Antibody Fv variants against a TIM barrel protein from Aerococcus urinaeequi

The surface covered by this antibody Fv was a stretch of loop and helix, rich in aspartate and glutamate, on a TIM barrel protein from Aerococcus urinaeequi. No experiments underlie the structures or binding outcomes described here; all are predictions.

Target sequence: MIGSCSVTFRDDSVDYIIDLAKEAGIQAIEWSSDNHLPKNDIAQAENVAQLMQEAGLTTSSYGTYYKLGSFDDFEPFIQIAQIVDASIIRVWAGEEGSADVDGEYREDIIEDANRIGKMASEANLSIALEYHMDTLTDTPASAQQLTQEITAPNAYL

Starting Fv: VH: QVQLVQSGAEVKKPGSSVKVSCKASGYTFTSVDMSWVRQAPGQGLEYLGYINTNYGDTNYNEKFKGRVTITADKSTSTAYMELSSLRSEDTAVYYCARRIREEGTINFEEVWGQGTMVTVSS VL: DVVMTQSPLSLPVTLGQPASISCRSSQSFSDKKAKKYFNWFQQRPGQSPRRLIYKGSNRESGVPDRFSGSGSGTDFTLKISRVEAEDVGVYYCMQRHKGQKTFGQGTKLEIK

Structure prediction before any mutation:
Amino acid sequence: MIGSCSVTFRDDSVDYIIDLAKEAGIQAIEWSSDNHLPKNDIAQAENVAQLMQEAGLTTSSYGTYYKLGSFDDFEPFIQIAQIVDASIIRVWAGEEGSADVDGEYREDIIEDANRIGKMASEANLSIALEYHMDTLTDTPASAQQLTQEITAPNAYL
Amino acid sequence: QVQLVQSGAEVKKPGSSVKVSCKASGYTFTSVDMSWVRQAPGQGLEYLGYINTNYGDTNYNEKFKGRVTITADKSTSTAYMELSSLRSEDTAVYYCARRIREEGTINFEEVWGQGTMVTVSS
Amino acid sequence: DVVMTQSPLSLPVTLGQPASISCRSSQSFSDKKAKKYFNWFQQRPGQSPRRLIYKGSNRESGVPDRFSGSGSGTDFTLKISRVEAEDVGVYYCMQRHKGQKTFGQGTKLEIK
């Protein structure tokens, strides 16, 4: 399956991105919460879902900027993912690099991951951790350690 | 109910060492930091360091680097703080503290030991 | 070297009146990071310290809602909306950074 991420085309319309995907033979699109699928915009999510279905395309994942350790309301992201039939919600492993944190910070990340992992599992969804600088996934060693510490079975790198 | 119970008061001579224990009870001993803080008579709080009781990683206040050693024994749910080359200004109450998560919740509580008076006098 | 400076150091307050304690950190973080690592502690006479506020404004479990924390950057404030007799004690700010923890000098709150 060949896929693309909507953040690559952040200033383009949903229609245009879908047309490009069809022309390029791309079968899946990851949609971003900051661009095309805002977490509280149900009408937009329904519009994207309809356009994707009509185009014969799959939503591979819902890319968000949810920061683990925030303990923010995660349900809006689950709702959007369900509407567009994404099976994976991508989140960030905090907002600080692994060399810049302490054990309490790390425990908060782990606990929030387990919390949203349980919520996602109840909705038949998985959580994917974004590899990124200034997060706990900023090095391979830290990312591997974090995966071993998180106990939710549906939370992956 | 979580409790941290520390060893009893000690009187030490300058140049010697002291090792204070802190035993945890009433919950699952999990990978949670155990911190050590002291308070000289009539003075404020001063951080010494911590240990991650699951991985053994430590972090010490630079002021005490080379004199402080913090360890943990999982089998007895006990952490230890050892301070060497004691001086009269090390006279203080020494506290252990740790962060506890109640099972089945996202709430955290910080629990402190009762304190251990260490007196350094000649 | 981080220095945490509290003001005032002595705070006599009438029962039922508000109280406010300020703390300034010598370490500059972005507003978001500074708040994340900022804490307030209370030590009642003859007792061990206890944490009241973590992450700048979050109350510890069992802390009454008359206690609130606010601030950003290098400047933080603990407020007590209505002082009660059990609030007597010494209050400490603390900021943590890469496992290091630095306390302020303390503010002694007394009832007039």
């Amino acid at each position: 399956m060949i896929g693309s991420c909507s953040v690559t085309f952040r200033d383009d319309s949903v229609d245009y991105i879908i047309d490009l995907a069809k022309e390029a033979g791309i079968q899946a699109i990851e949609w971003s919460s900051d661009n095309h699928l805002p977490k509280n915009d149900i009408a937009q999510a329904e519009n994207v879902a309809q356009l994707m279905q009509e185009a014969g395309l799959t939503t591979s994942s819902y890319g968000t900027y949810y920061k683990l350790g925030s303990f923010d309301d995660f349900e809006p992201f689950i709702q959007i993912a369900q509407i567009v039939d994404a099976s994976i919600i991508r989140v960030w492993a905090g907002e600080e690099g692994s060399a810049d944190v302490d054990g309490e910070y790390r425990e908060d990340i782990i606990e929030d991951a387990n919390r949203i992992g349980k919520m996602a599992s109840e909705a038949n969804l998985s959580i994917a951790l974004e590899y990124h600088m200034d997060t706990l996934t900023d090095t391979p060693a830290s990312a591997q350690q974090l995966t071993q510490e998180i106990t939710a079975p549906n939370a992956y790198l | 109910q979580v409790q941290l119970v520390q060893s009893g008061a000690e009187v030490k001579k300058p140049g010697s060492s002291v090792k204070v224990s802190c035993k945890a009870s009433g919950y699952t001993f999990t990978s949670v930091d155990m911190s050590w803080v002291r308070q000289a008579p009539g003075q404020g709080l001063e951080y010494l360091g911590y240990i991650n009781t699951n991985y053994g990683d430590t972090n010490y206040n630079e002021k005490f680097k080379g004199r402080v050693t913090i360890t943990a024994d999982k089998s007895t749910s006990t952490a230890y703080m050892e301070l060497s080359s004691l001086r009269s200004e090390d006279t203080a109450v020494y506290y252990c503290a740790r962060r506890i998560r109640e099972e089945g919740t996202i709430n955290f509580e910080e629990v402190w030991g009762q304190g251990t008076m260490v007196t350094v006098s000649s | 070297d981080v220095v945490m400076t509290q003001s005032p150091l002595s705070l006599p307050v009438t029962l039922g009146q508000p109280a406010s304690i300020s703390c300034r950190s010598s370490q500059s973080f972005s507003d978001k990071k500074a708040k994340k690592y900022f804490n307030w502690f209370q030590q009642r006479p003859g007792q061990s310290p206890r944490r009241l506020i973590y992450k700048g404004s979050n109350r510890e479990s069992g802390v009454p809602d008359r206690f609130s924390g606010s601030g950003s950057g290098t400047d933080f404030t603990l407020k007590i909306s209505r002082v009660e007799a059990e609030d007597v004690g010494v209050y400490y700010c603390m900021q943590r950074h890469k496992g290091q923890k630095t306390f302020g000098q303390g503010t002694k709150l007394e009832i007039k």

Numbering runs sequentially along each chain rather than by an antibody scheme. Binder positions are labelled VH or VL, and all other numbered residues belong to the target. Each mutant was compared with its parent, the best design up to that point.

The first mutant, VH Tyr55 to Phe with VL Arg96 to Asn, underperformed the starting Fv in silico. It lacked a hydroxyl in CDR-H2 and a positive charge in CDR-L3. Neither design could be placed reliably on the target, so contacts could not explain the difference.

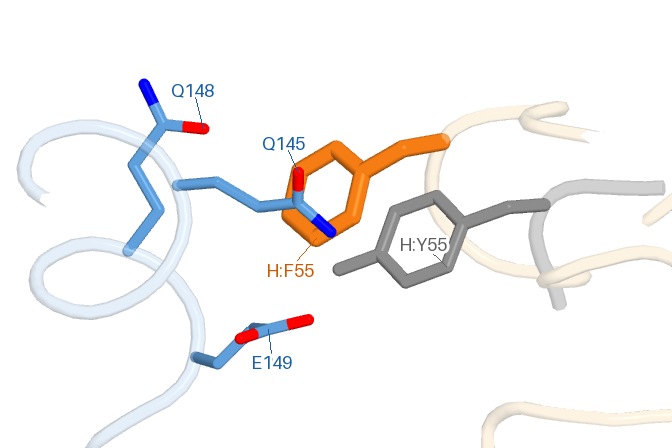
VH Tyr55 to Phe is shown with the old side chain in gray, the new one in orange, and target Gln145, Gln148 and Glu149 in blue. Throughout, dashed lines are the polar contacts of just the one model drawn; the text follows the consensus of the predictions, so the two can differ.

With VL Gly99 to His, predicted binding was far stronger. The Fv now took a well-defined position, with this CDR-L3 histidine hydrogen bonded to the backbone of target Ala99. That bond may have anchored the loop, and removing a flexible glycine may also have steadied it. This mutant became the parent.

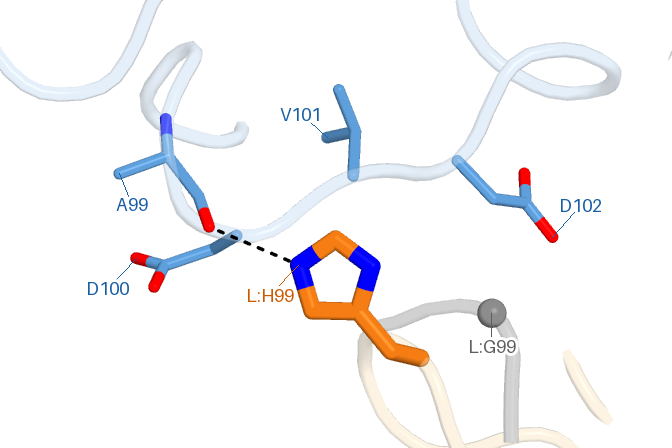
VL Gly99 to His is shown beside target Ala99, Asp100, Val101 and Asp102.

Combining VH Arg101 to Asn with VL Arg96 to Asn was expected to reduce affinity sharply. In the parent, the VH arginine in CDR-H3 formed salt bridges with target Glu107 and Asp108 and lay against Glu111, while the VL arginine paired with Asp102. The mutant had no dependable binding geometry, probably because short, neutral amides could not replace those ion pairs.

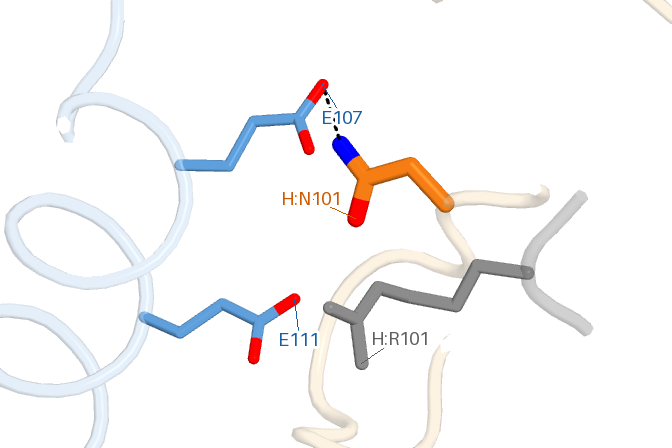
VH Arg101 to Asn is shown near target Glu107 and Glu111, with the parent overlaid on the mutant's pose.

VH Ile106 to Leu was predicted to bind far worse. Both side chains rested against target Phe71 from CDR-H3, so the contacts did not account for the loss. The beta-branched shape of isoleucine may have suited the loop better.

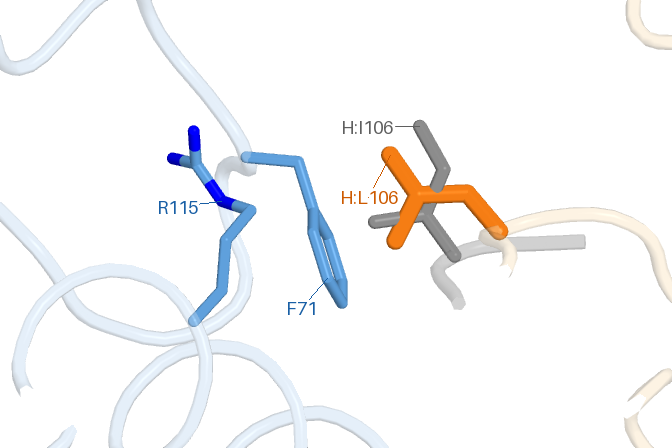
VH Ile106 to Leu is shown with target Phe71 and Arg115.

On its own, VL Arg96 to Tyr greatly underperformed the parent in silico. The arginine had made close contact and a salt bridge with target Asp102, and without it the Fv's placement became uncertain. A neutral ring appeared to be a poor partner for this acidic loop.

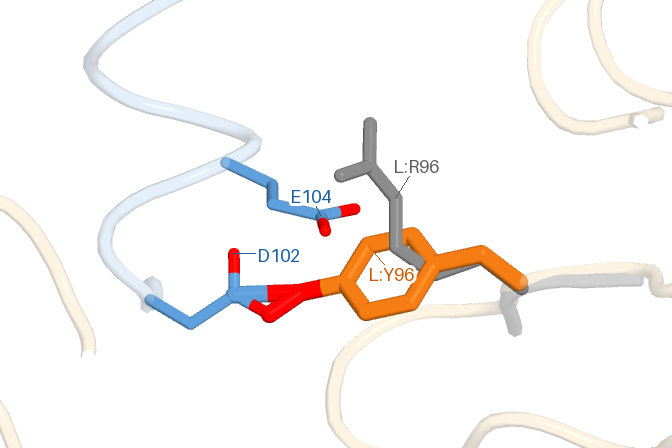
VL Arg96 to Tyr is shown near target Asp102 and Glu104, with the parent overlaid on the mutant's pose.

For VL Lys55 to Glu with VL Arg96 to Met, predicted binding was far weaker, and no reliable complex emerged. The CDR-L2 lysine had paired with target Asp108, which glutamate would tend to repel. Methionine offered length but no charge for Asp102. Either replacement could have caused the loss.

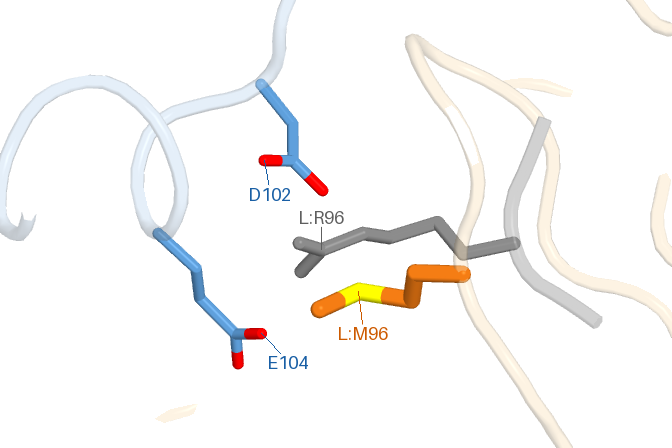
VL Arg96 to Met is shown with target Asp102 and Glu104.

A mutant carrying VH Ile106 to Tyr, VL Lys33 to Arg, VL Tyr37 to Asn and VL Lys101 to Tyr was predicted to bind much worse. In the parent, VL Lys33 and VL Tyr37 of CDR-L1 held target Glu96 through a salt bridge and a hydrogen bond, respectively. VH Ile106 met Phe71, and VL Lys101 only grazed Glu104. The mutant could not be positioned with confidence, and no single cause could be assigned.

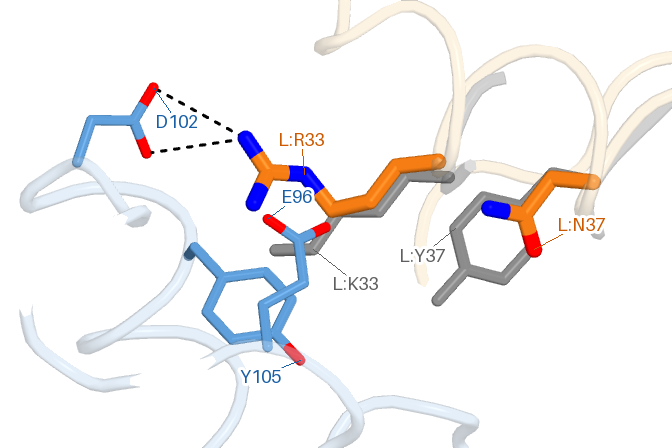
VL Lys33 to Arg and VL Tyr37 to Asn are shown near target Glu96, Asp102 and Tyr105, with the parent overlaid on the mutant's pose.

Together, VH Ser31 to Gly, VH Val32 to Leu, VH Tyr55 to Ser and VL Lys36 to Tyr were expected to enhance affinity. VL position 36 exchanged a salt bridge to target Glu95 for packing against Tyr105 and a hydrogen bond to Asp108, roles suited to a ring bearing a hydroxyl. In CDR-H1, leucine lay against Glu107 as valine had, while glycine lost serine's marginal contact there. VH position 55 gave up its contacts with Gln145 and Glu149.

Elsewhere, VH Arg99 gained a salt bridge to Glu104, VH Arg101 and VH Phe108 made new contacts with Glu111, and VH Asp33 no longer sat close to the like-charged Asp102. VL Lys98 lost its packing against Asp100. Better charge pairing may have outweighed the losses, though no replacement could be credited alone. All four were carried forward.

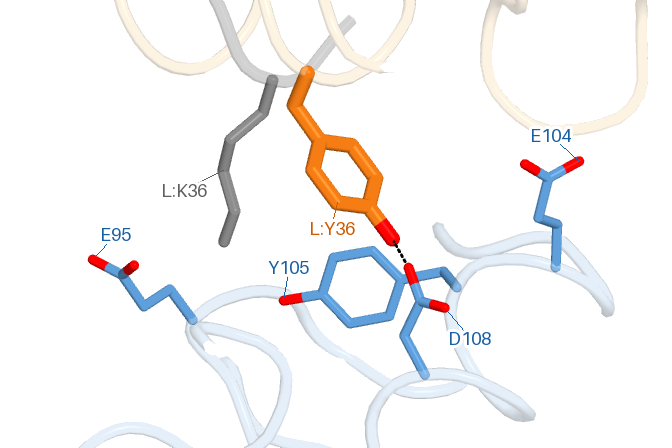
VL Lys36 to Tyr is shown with target Glu95, Glu104, Tyr105 and Asp108.

VL Arg96 to Gln underperformed this new parent in silico. Salt bridges to target Asp102 and Glu104 gave way to a hydrogen bond with Asp102, suggesting that polarity alone could not stand in for charge. The pairs between VH Arg99 and Glu104 and between VL Lys32 and Glu95 also broke, although VH Arg101 gained one with Glu107.

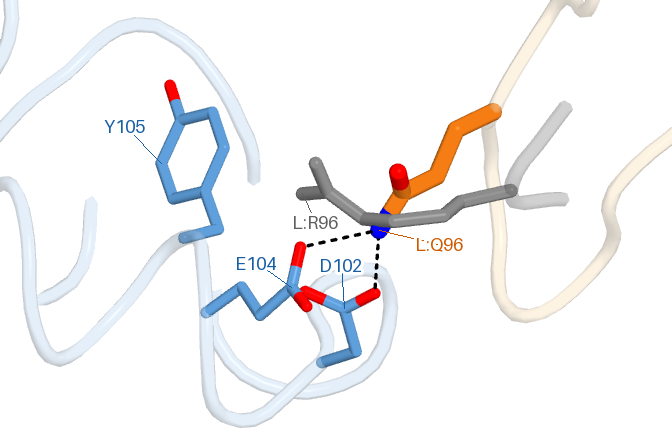
VL Arg96 to Gln is shown with target Asp102, Glu104 and Tyr105.

After VH Leu32 to Pro, VH Glu109 to Lys, VL Tyr36 to Arg and VL Arg96 to Tyr, predicted binding was much weaker, and the Fv shifted. The proline still met target Glu107, and VH position 109 made no lasting contact in either form. VL Arg36 paired with Glu95 and Glu96 but lacked the hydrogen bond to Asp108. VL Tyr96 lay against Val101 and Asp102 and bonded to the Val101 backbone. These gains apparently did not offset the losses, which included the salt bridges from VL Arg96.

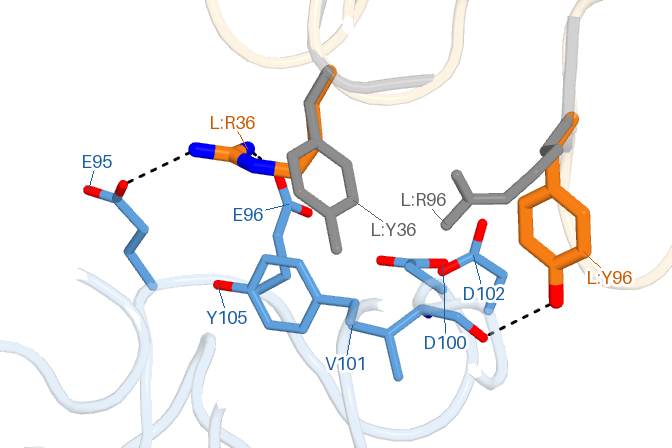
VL Arg96 to Tyr and VL Tyr36 to Arg are shown near target Glu95, Glu96, Asp100, Val101, Asp102 and Tyr105, with the parent overlaid on the mutant's pose.

The combination of VH Asp33 to Phe, VH Arg99 to Lys, VL Tyr37 to His and VL His99 to Phe was expected to reduce affinity greatly, and left the binding mode unresolved. In the parent, VH Arg99 bridged target Glu104, Glu107 and Asp108, a network that lysine's single amino group might not sustain. VH Asp33 and VL His99 had bonded to the backbone at Gly103 and Ala99, respectively, and VL Tyr37 to Glu96, so several losses may have contributed.

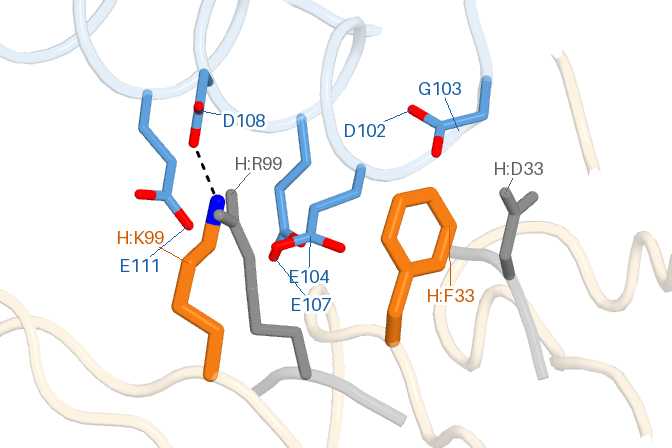
VH Arg99 to Lys and VH Asp33 to Phe are shown with target Asp102, Gly103, Glu104, Glu107, Asp108 and Glu111.

VH Gly31 to Ser with VH Tyr50 to Asn outperformed the parent in silico. The restored serine hydrogen bonded to target Glu107, where glycine had made no stable contact. In CDR-H2, asparagine lost the tyrosine's slight contact with Asp102. VL Lys98 and VL His99 settled against Asp100 and Asp102, while VH Asp33 and VH Arg99 lost their bonds to the target backbone. The new hydrogen bond or the closer CDR-L3 fit may have helped, and both replacements were kept.

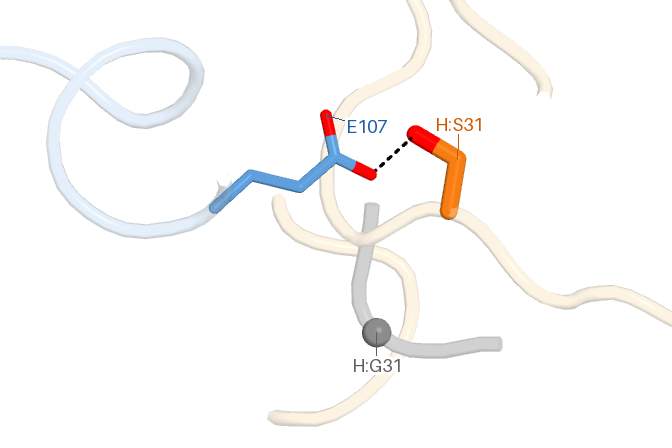
VH Gly31 to Ser is shown near target Glu107, with the parent overlaid on the mutant's pose.

The VL Arg96 to Ala mutant was predicted to bind far worse. Its methyl group scarcely reached target Asp102, and the salt bridges to Asp102 and Glu104 were gone. VL His99 also lost contact with Asp102, suggesting that the arginine supported neighbouring interactions.

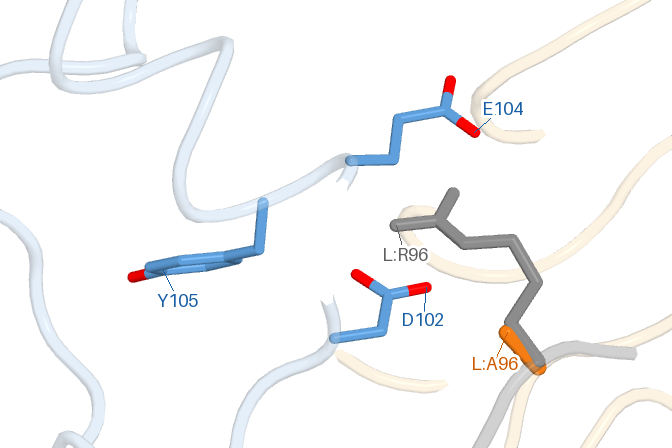
VL Arg96 to Ala is shown with target Asp102, Glu104 and Tyr105.

With VH Ser31 to Glu, VL Lys32 to Ser, VL Lys33 to Tyr and VL Tyr37 to Asn, predicted binding was far weaker. The Fv moved, VH position 31 lost its bond to target Glu107, and the lysines' salt bridges to Glu95 and Glu96 disappeared. VL Tyr33 hydrogen bonded to Glu96, but VL Asn37 no longer engaged the target, and VL Ser32 merely brushed Ser70 and Asp72. Making the binder more negative probably suited this surface poorly.

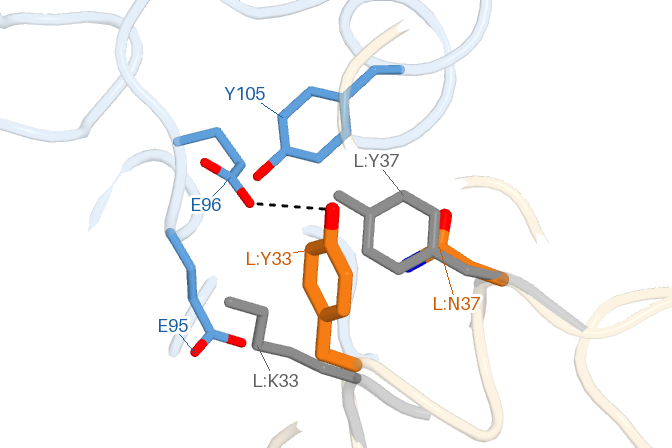
VL Lys33 to Tyr and VL Tyr37 to Asn are shown near target Glu95, Glu96 and Tyr105, with the parent overlaid on the mutant's pose.

VH Asp33 to Leu with VL Tyr37 to Phe left predicted binding essentially unchanged. Leucine extended the contact at target Gly103 to Glu104 and Glu107, while phenylalanine, lacking a hydroxyl, left Glu96 for Val101 and Tyr105. The added packing may have balanced the lost interactions, including the salt bridge from VL Lys98 to Asp100. The parent was retained.

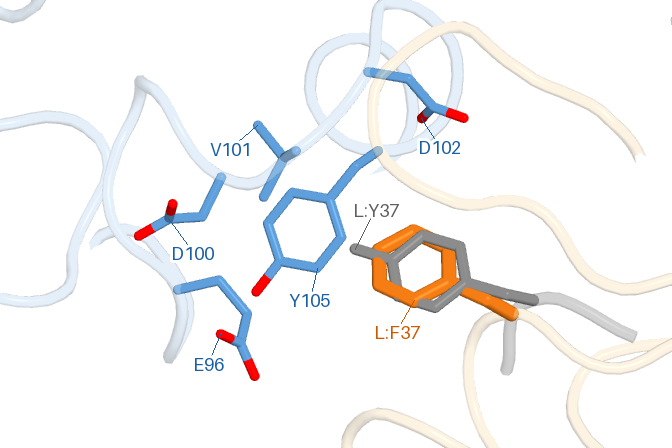
VL Tyr37 to Phe is shown with target Glu96, Asp100, Val101, Asp102 and Tyr105.

The best design overall carried VH Val32 to Leu, VH Tyr50 to Asn, VH Tyr55 to Ser, VL Lys36 to Tyr and VL Gly99 to His. It was predicted to bind far better than the starting Fv, through a confidently modelled interface.

Final Fv: VH: QVQLVQSGAEVKKPGSSVKVSCKASGYTFTSLDMSWVRQAPGQGLEYLGNINTNSGDTNYNEKFKGRVTITADKSTSTAYMELSSLRSEDTAVYYCARRIREEGTINFEEVWGQGTMVTVSS VL: DVVMTQSPLSLPVTLGQPASISCRSSQSFSDKKAKYYFNWFQQRPGQSPRRLIYKGSNRESGVPDRFSGSGSGTDFTLKISRVEAEDVGVYYCMQRHKHQKTFGQGTKLEIK

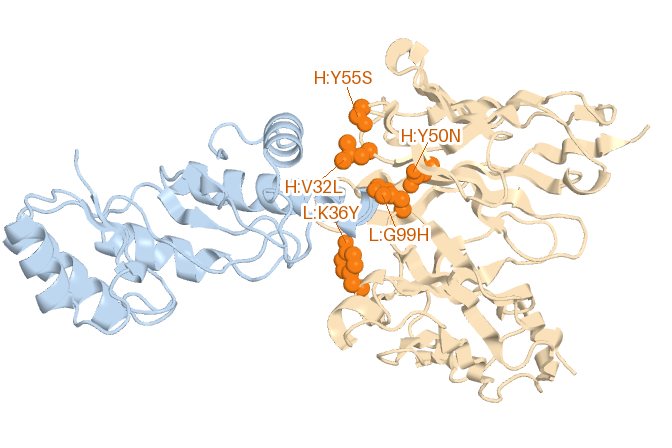
The whole final complex is shown with the target in pale blue, the binder in pale orange, and side chains that differ from the start as orange spheres.

The predictions favored positive side chains matched to the target's carboxylates. The evidence was clearest for VL Arg96, facing Asp102 and Glu104, where glutamine, tyrosine and alanine each weakened predicted binding. VH Arg99 and VH Arg101 engaged the helix from Glu104 to Glu111, joined by VL Arg51 and VL Lys55. VL Lys32, VL Lys33 and VL Lys98 paired with Glu95, Glu96 and Asp100.

Beyond charge, the predictions favored histidine at VL position 99, bonding to the target's loop backbone (at Val101 in the final model), and isoleucine over leucine at VH position 106, against Phe71. VL Tyr36 beside Tyr105 and Asp108, and VH Ser31 and VH Leu32 at Glu107, were supported only in combination with other replacements. Hydrophobic residues at VH position 33 and VL position 37 were tolerated as a pair. The changes to avoid, by these predictions, were neutralizing VL Arg96, reshaping VH Ile106 and, less certainly, stripping other salt bridges or adding acidic side chains opposite the helix.